# Nanobody substitutions at the surface of a Bacillota N-acetyltransferase

The binder, a 120-residue nanobody, covers a patch of helices, strands and loops on a Bacillota N-acetyltransferase, or possibly one domain of it.

Target sequence: MNWEISRILDNQVGDFSSILMEATEWLRRTGKEMWTSEQVSVDSLLMVCAPEEMFLGYIDGVPAATMILQENDEIFWPDAPKGESLFLHKLSVRRRFAGTSLAVEMINWAKLKAKHDSKKFLRLDCAADRGKLCRFYEAQGFEKVREQVMFGTWPTAFYELATAY

Starting binder: EVQLAESGGGLVEPGGSLRLSCAASGRGLTVLTMGWGRQAPGKQRELVATISPRGITNYVDSVKGRFTISRDNAKNTVYLQMNSLKPEDTAVYYCNAHFDTYSFPSLDSWGQGTQVTVSS

The two are predicted to dock like this:
Amino acid sequence: MNWEISRILDNQVGDFSSILMEATEWLRRTGKEMWTSEQVSVDSLLMVCAPEEMFLGYIDGVPAATMILQENDEIFWPDAPKGESLFLHKLSVRRRFAGTSLAVEMINWAKLKAKHDSKKFLRLDCAADRGKLCRFYEAQGFEKVREQVMFGTWPTAFYELATAY
Amino acid sequence: EVQLAESGGGLVEPGGSLRLSCAASGRGLTVLTMGWGRQAPGKQRELVATISPRGITNYVDSVKGRFTISRDNAKNTVYLQMNSLKPEDTAVYYCNAHFDTYSFPSLDSWGQGTQVTVSS
Repeated sequence: MNWEISRILDNQVGDFSSILMEATEWLRRTGKEMWTSEQVSVDSLLMVCAPEEMFLGYIDGVPAATMILQENDEIFWPDAPKGESLFLHKLSVRRRFAGTSLAVEMINWAKLKAKHDSKKFLRLDCAADRGKLCRFYEAQGFEKVREQVMFGTWPTAFYELATAY
Repeated sequence: EVQLAESGGGLVEPGGSLRLSCAASGRGLTVLTMGWGRQAPGKQRELVATISPRGITNYVDSVKGRFTISRDNAKNTVYLQMNSLKPEDTAVYYCNAHFDTYSFPSLDSWGQGTQVTVSS
């Protein structure tokens, strides 16, 4: 089993969206809604991020995982100094590749990119009431630095990992 | 947390023009997709124009070529230039802010609306 992680080609936003659509539907069916289907459509993704911020993970050449890596997060980290952080969003693995190490490998790749880009931190937010998800990020070395109810509704955990070394 | 303030509505003759403005304040303004919806009497509200943070625009067919959406990021303001107005454009026009909350369902905020009336 060979895995690879890379920035998408311009014509791969459809593959990226498809993986997120699968995750969105699975989470909705299991009562753990995270995104809407419209939110992860090709058109919506391109409205809020550029293709150079989108990354695919592959298993034996097959697109299997997503992540978005951005240098700013005005919603959850509005006070973060410019140039300080890399922000991870929309980490997802296709259901048929669930149970592999691909999610961990995506995070490891993001850690290396943050170091290569001379960032002090790799940062993310997630649902604070999703205990398994929070423990997953903590097992990757992230520290929870804040918990806050966002938008009056969403209990949100804020995680960071130092990458300056 | 986003507040939206519309202005610029009014009464205009068919074929005339109006420019609507919407000032946004609050958190996350740089990642907002801004837009305009309208609600005619007895109808449901419909989005008619949107503009992404990157400047990508979308329009419904009924206003293409007549309406132009634009944004001034320095002022956190979005505009709708409405030309060649028709009686069918009569509606309350609402400013919309839509944003990706990353780990949660996306959210929409709507303004209180401004009336546009097109009649002779």

Numbering is sequential along each chain, not by an antibody scheme. Initially, the binder's CDR3 loop reaches target Q39, F76, H89, D125 and W154, CDR2 meets target M47, and CDR1 touches target I75.

All structures and outcomes here come from computation, and none is measured. Each round applies two script-chosen substitutions to the parent sequence, the best binder so far, so explanations are inferences and neither substitution is tested alone.

## 1. Positions 100 and 104

The CDR3 substitutions are D to W at position 100 and F to N at position 104. D100 bonds to target Q39 and K90; F104 lies against target F76, A127, W154 and T156. With both, the binder is predicted to grip the target worse. It cannot be placed reliably, perhaps because a salt bridge and an aromatic anchor disappear together.

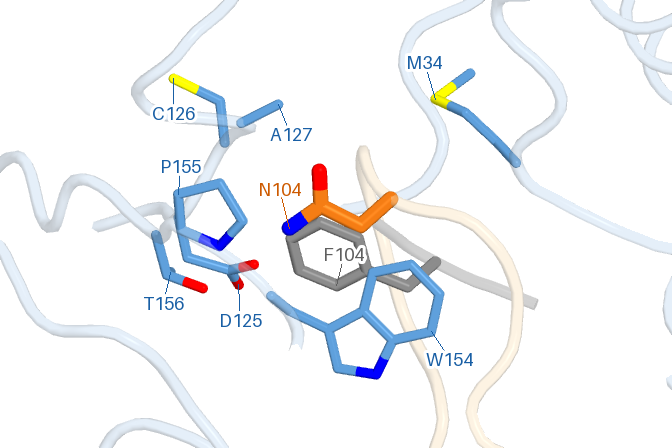
F to N at position 104 near target A127, W154 and T156, with the old side chain gray, the new one orange and target residues blue. In every panel, a dashed line is a polar contact in that particular model; the text counts only contacts that most of the models share.

## 2. Positions 58 and 98

This round makes N to L at position 58, which grazes target M47, and H to K at position 98, which has no stable contact. The pair increases predicted affinity and is retained. L58 rests against target D43 and M47, binder I56 also reaches that methionine, and K98 pairs with target E38. Nonpolar cover and complementary charge may both help.

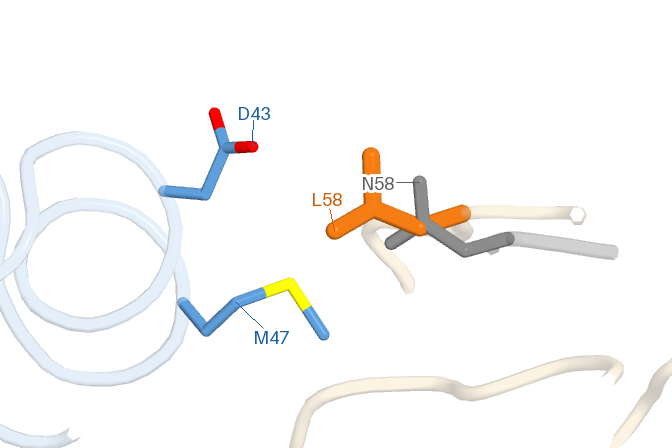
N to L at position 58, beside target D43 and M47.

## 3. Positions 100 and 105

Next come D to Y at position 100, the partner of target Q39 and K90, and P to Y at position 105, which touches target E33, M34 and W154. This binder should bind far less avidly than the parent sequence. Its placement is uncertain; the rings may crowd the site, and losing proline may loosen CDR3.

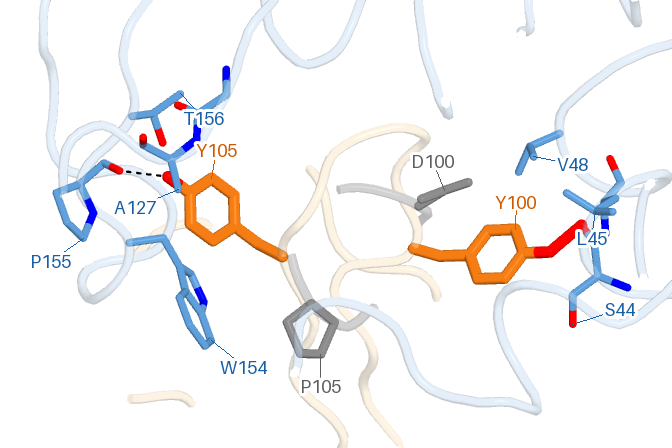
D to Y at position 100 and P to Y at position 105, near target V48 and W154.

## 4. Positions 58 and 102

The substitutions are L to Y at position 58, against target D43 and M47, and Y to W at position 102, against target D73, I75, F76 and H89. The modelled grip worsens. No dependable arrangement emerges, though either larger side chain could be hard to accommodate.

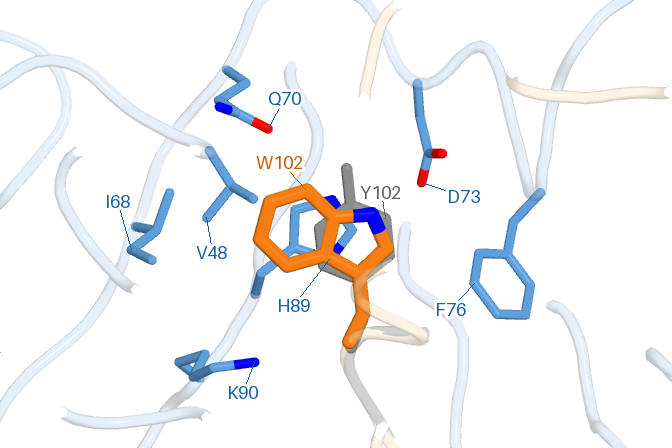
Y to W at position 102, near target D73, F76 and H89.

## 5. Positions 58 and 106

Here L to N at position 58 restores the original residue beside target M47, while S to T at position 106 alters a hydrogen-bonding partner of target Q39. Predicted affinity decreases. The binder's position is unresolved, leaving lost leucine contact and crowding by threonine's methyl as possible causes.

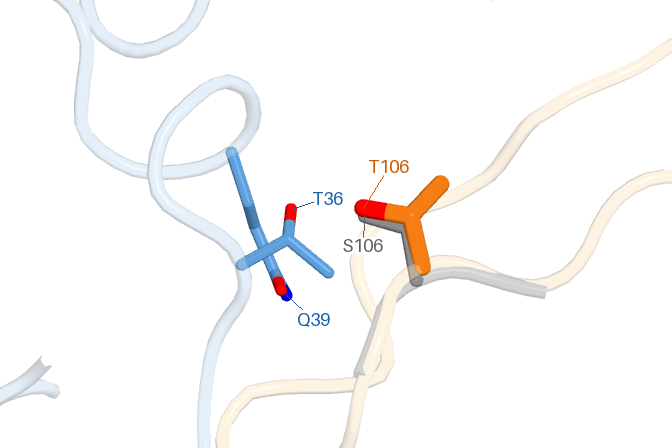
S to T at position 106, beside target T36 and Q39.

## 6. Positions 31 and 102

V to I at position 31, touching target E74 and I75, accompanies Y to N at position 102, whose ring meets target F76 and H89. The binder should bind more avidly, and becomes the parent sequence. I31 keeps the same neighbors. N102 hydrogen-bonds to the backbone of target K90 and D125, suggesting that a small amide suits these polar groups, although binder K98 loses its salt bridge.

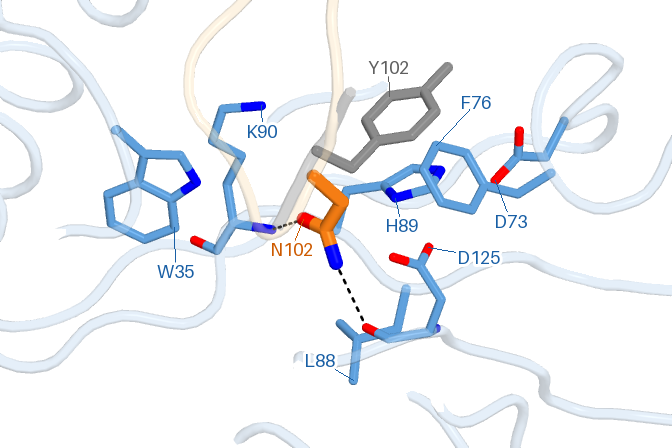
Y to N at position 102, near target H89, K90 and D125.

## 7. Positions 52 and 103

The round introduces S to N at position 52, against target M47, and S to N at position 103, hydrogen-bonded to target D125. The predicted grip is worse. N52 gains backbone partners in target L46 and M47, but N103 bonds only to the backbone of target D125. Losing the hydroxyl's bond to that acidic side chain may outweigh the gains.

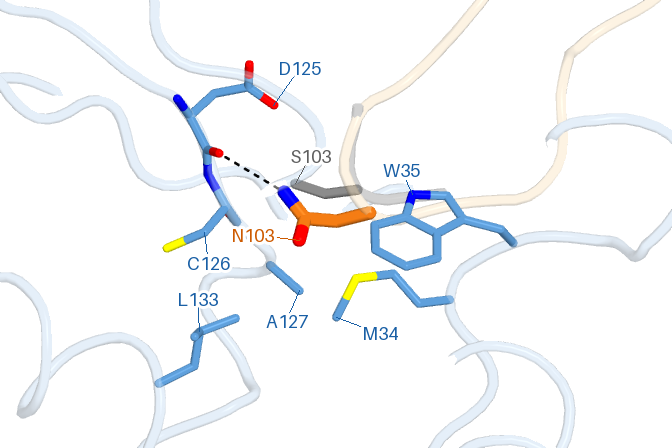
S to N at position 103, near target D125, C126 and A127.

## 8. Positions 99 and 103

F to L at position 99, against target F151, joins S to T at position 103, beside target D125 and C126. Computed affinity increases, and both carry forward. L99 also reaches target I75. T103 retains the bond to target D125 and adds contact with F76, plausibly because threonine supplies both hydroxyl and methyl. Binder D100 loses its salt bridge.

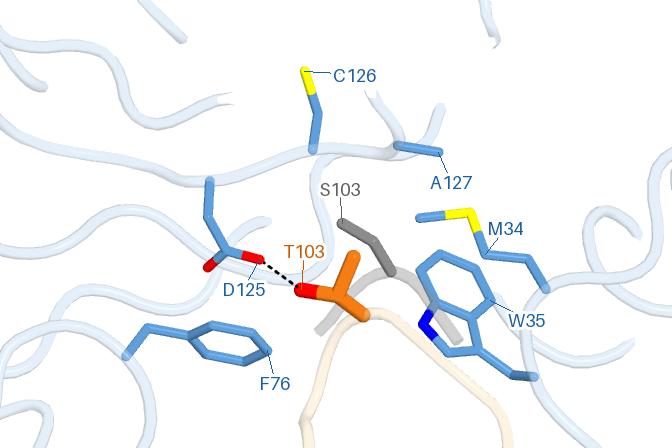
S to T at position 103, near target F76, D125 and C126.

## 9. Positions 52 and 58

The CDR2 substitutions are S to Y at position 52, bonded to the backbone of target M47, and L to Y at position 58, touching target D43 and M47. The binder should bind far less avidly. Y52 touches the methionine without that bond, and Y58 has no lasting contact. Large rings appear to fit poorly along this helix.

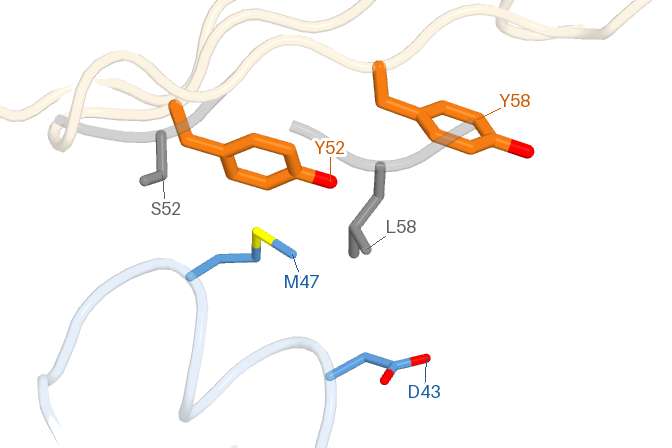
S to Y at position 52 and L to Y at position 58, beside target D43 and M47.

## 10. Positions 100 and 107

This round combines D to N at position 100, contacting target Q39 and V48, with L to A at position 107, contacting target F151 and W154. The binder is expected to grip worse. N100 still bonds to target Q39, but A107 seems too short to reach the aromatic residues. Lost nonpolar contact or lost charge could be responsible.

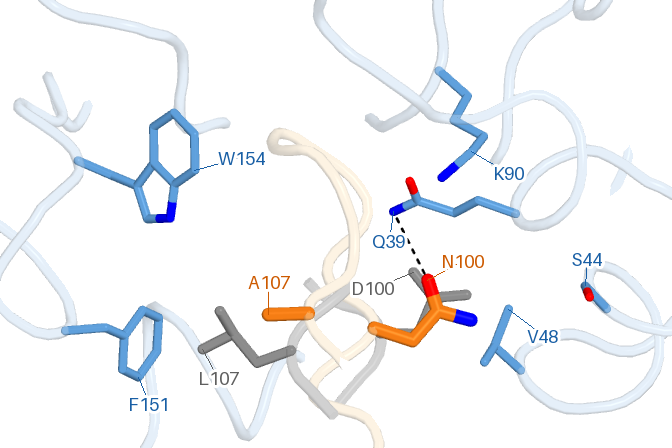
D to N at position 100 and L to A at position 107, near target Q39, F151 and W154.

## 11. Positions 50 and 52

T to R at position 50, only brushing target M47, comes with S to W at position 52, bonded to that residue's backbone. Predicted affinity falls. R50 forms a salt bridge with target E38, but W52 lacks serine's bond and binder R54 loses contacts with target L46, V48 and C49. The added bulk may displace CDR2.

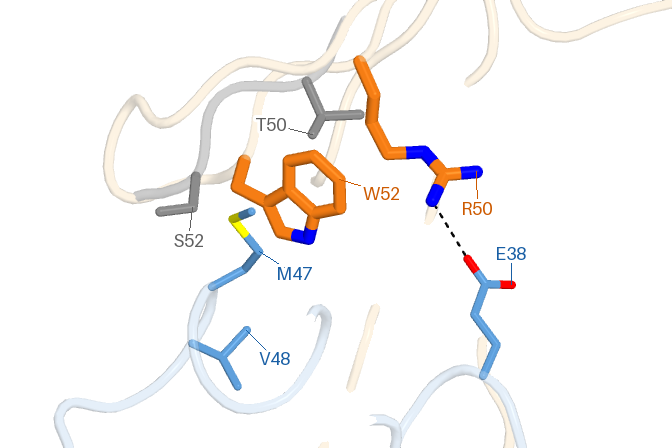
T to R at position 50 and S to W at position 52, near target E38, M47 and V48.

## 12. Positions 102 and 104

The substitutions are N to Q at position 102, contacting target W35, H89 and K90, and F to Y at position 104, lying among target F76, A127, W154 and T156. The binder should bind about as avidly as the parent sequence, which stays in place. Q102 bonds to target Q70 and Y104 to target T156. Keeping an amide and an aromatic ring probably preserves the fit.

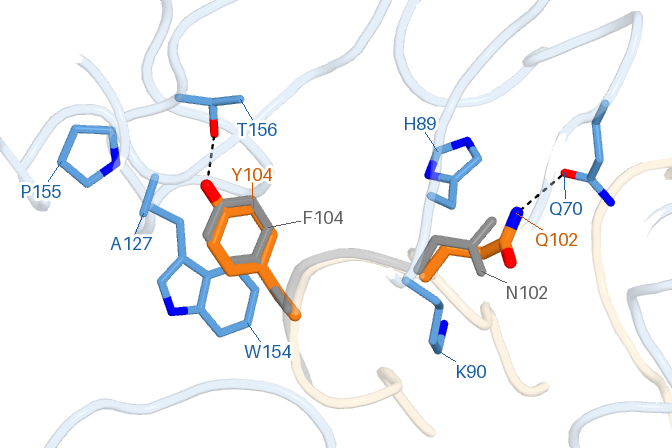
N to Q at position 102 and F to Y at position 104, near target Q70, K90, W154 and T156.

## 13. Positions 54 and 102

R to K at position 54, bonded to the backbone of target L46 and C49, accompanies N to G at position 102, beside target H89 and K90. The modelled grip weakens. K54 instead engages target V48 and E53, while G102 keeps only its backbone bonds. Losing the amide or arginine's broader bonding capacity could explain the decline.

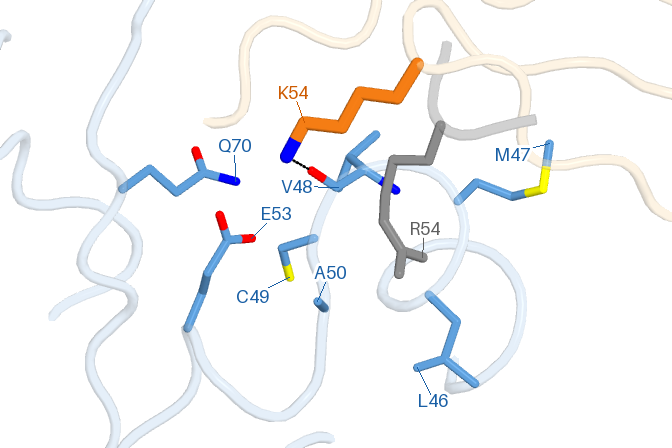
R to K at position 54, near target L46, V48, C49 and E53.

## 14. Positions 53 and 104

Next are P to F at position 53, which skims target M47, and F to V at position 104, against target F76, A127, W154 and T156. Predicted affinity drops sharply. The complex is too uncertain to read contacts from, but valine probably cannot fill the space the ring occupies.

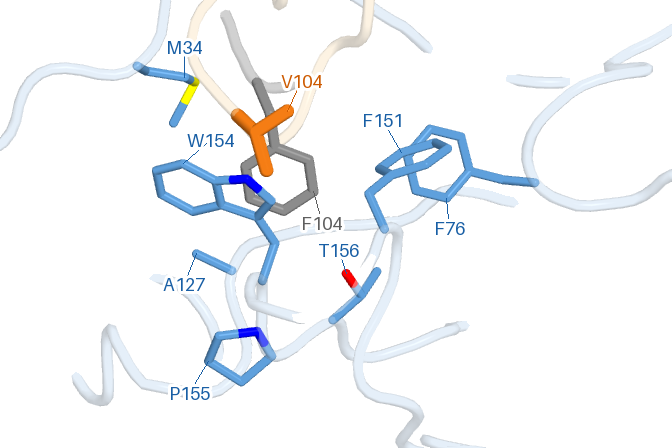
F to V at position 104, near target F76, A127 and W154.

## 15. Positions 28 and 53

G to T at position 28, with no persistent contact, joins P to Y at position 53, at the edge of target M47. The binder should bind more avidly, and replaces the parent sequence. T28 makes no stable contact either, whereas Y53 lies against target V48, E74 and I75, and binder R54 gains a salt bridge with target E53. The ring plausibly covers surface that proline cannot reach.

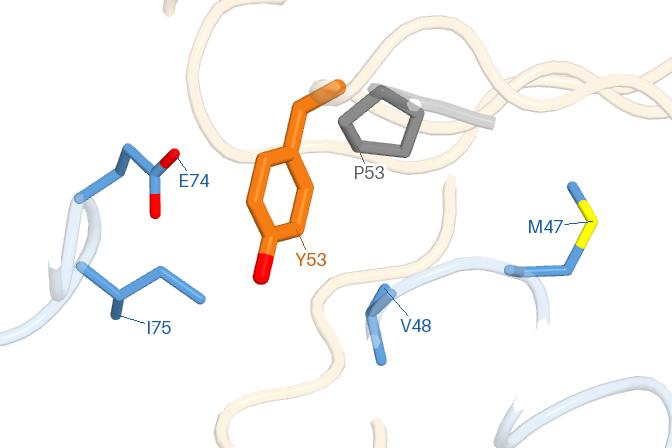
P to Y at position 53, near target V48, E74 and I75.

## 16. Positions 53 and 54

The round makes Y to N at position 53, against target V48, E74 and I75, and R to Y at position 54, now paired with target E53 and E74. The predicted grip is far worse. N53 has no stable partner and Y54 touches only target V48, so lost ring contact and lost charge probably both matter.

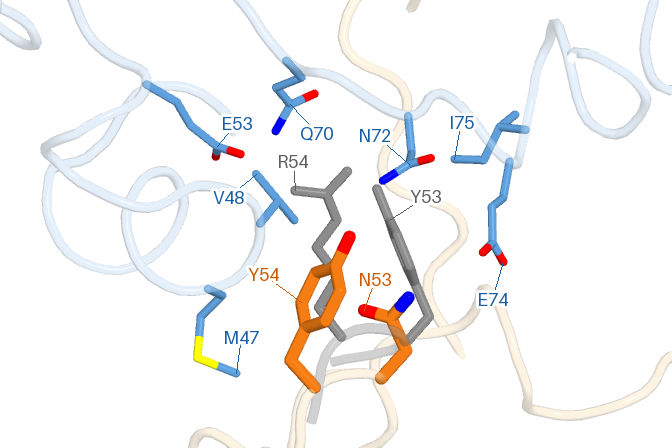
Y to N at position 53 and R to Y at position 54, near target V48, E53 and E74.

## 17. Positions 52 and 54

S to T at position 52, bonded to target M47, comes with R to K at position 54, which engages target V48, E53, N72 and E74. Computed affinity decreases greatly. T52 loses the hydrogen bond, and K54 merely brushes target E74. Side-chain shape appears to matter even when hydroxyl and charge are conserved.

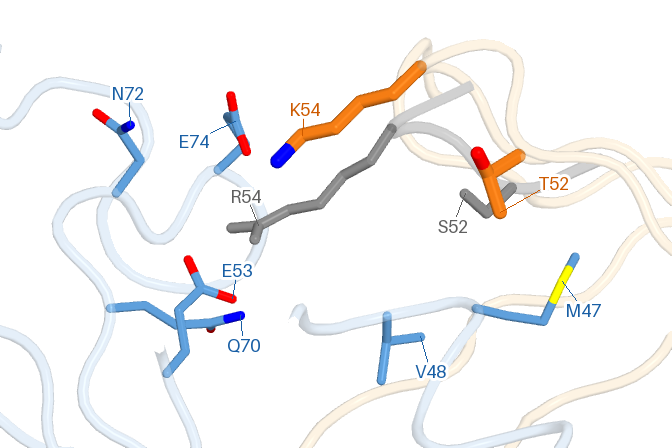
S to T at position 52 and R to K at position 54, near target M47, E53 and E74.

## 18. Positions 54 and 104

The substitutions are R to L at position 54, between target E53 and E74, and F to L at position 104, against target F76, A127, W154 and T156. The binder should bind far less avidly. L54 retains only target V48, and L104 no longer reaches target A127 or T156. Leucine seems to replace neither arginine's polar network nor the ring's breadth.

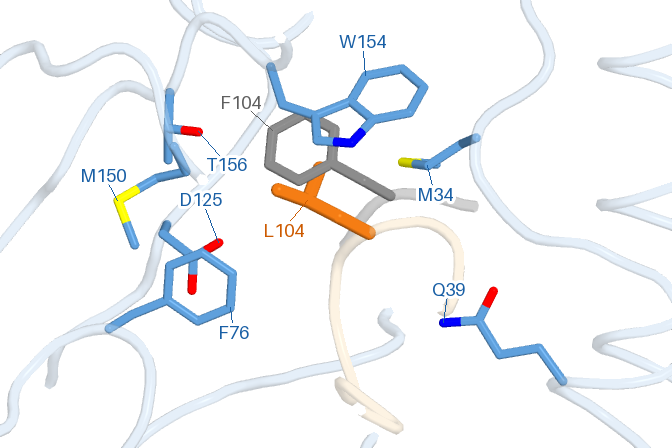
F to L at position 104, near target F76, W154 and T156.

## What the target wants from a binder

The best design comes from round 15 and carries the substitutions of rounds 2, 6, 8 and 15. It is predicted to bind far better than the starting binder, with a confidently modelled interface.

Final binder: EVQLAESGGGLVEPGGSLRLSCAASGRTLTILTMGWGRQAPGKQRELVATISYRGITLYVDSVKGRFTISRDNAKNTVYLQMNSLKPEDTAVYYCNAKLDTNTFPSLDSWGQGTQVTVSS

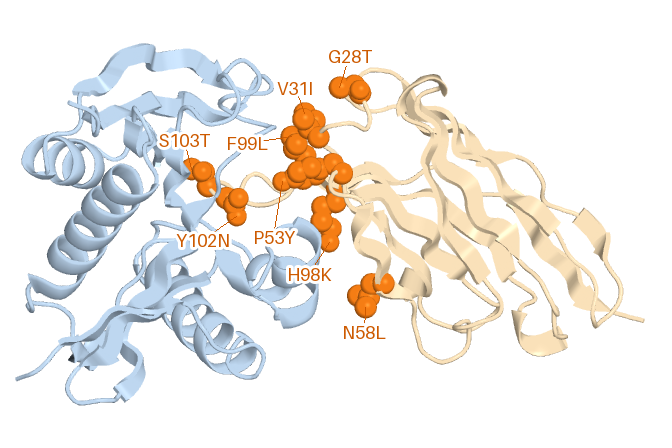
The whole final complex, with the target pale blue, the binder pale orange and side chains that differ from the start as orange spheres.

In CDR3, the predictions favor an aromatic ring at position 104 against target F76 and W154, a hydroxyl at 103 for target D125, and an amide at 102 near target H89 and K90. They also favor keeping binder D100 and S106 beside target Q39, P105 against target W154, and K98 opposite target E38. Leucine at 99 and isoleucine at 31 supply nonpolar contact around target F151 and I75.

In CDR2, they favor serine at 52 for the backbone of target M47, tyrosine at 53 over target V48 and I75, arginine at 54 between target E53 and E74, and leucine at 58 along the helix.

With the caveat that every substitution is tested in a pair, the predictions argue against large rings at binder positions 52, 58 and 100, nonaromatic residues at 104, and replacing R54, even with lysine.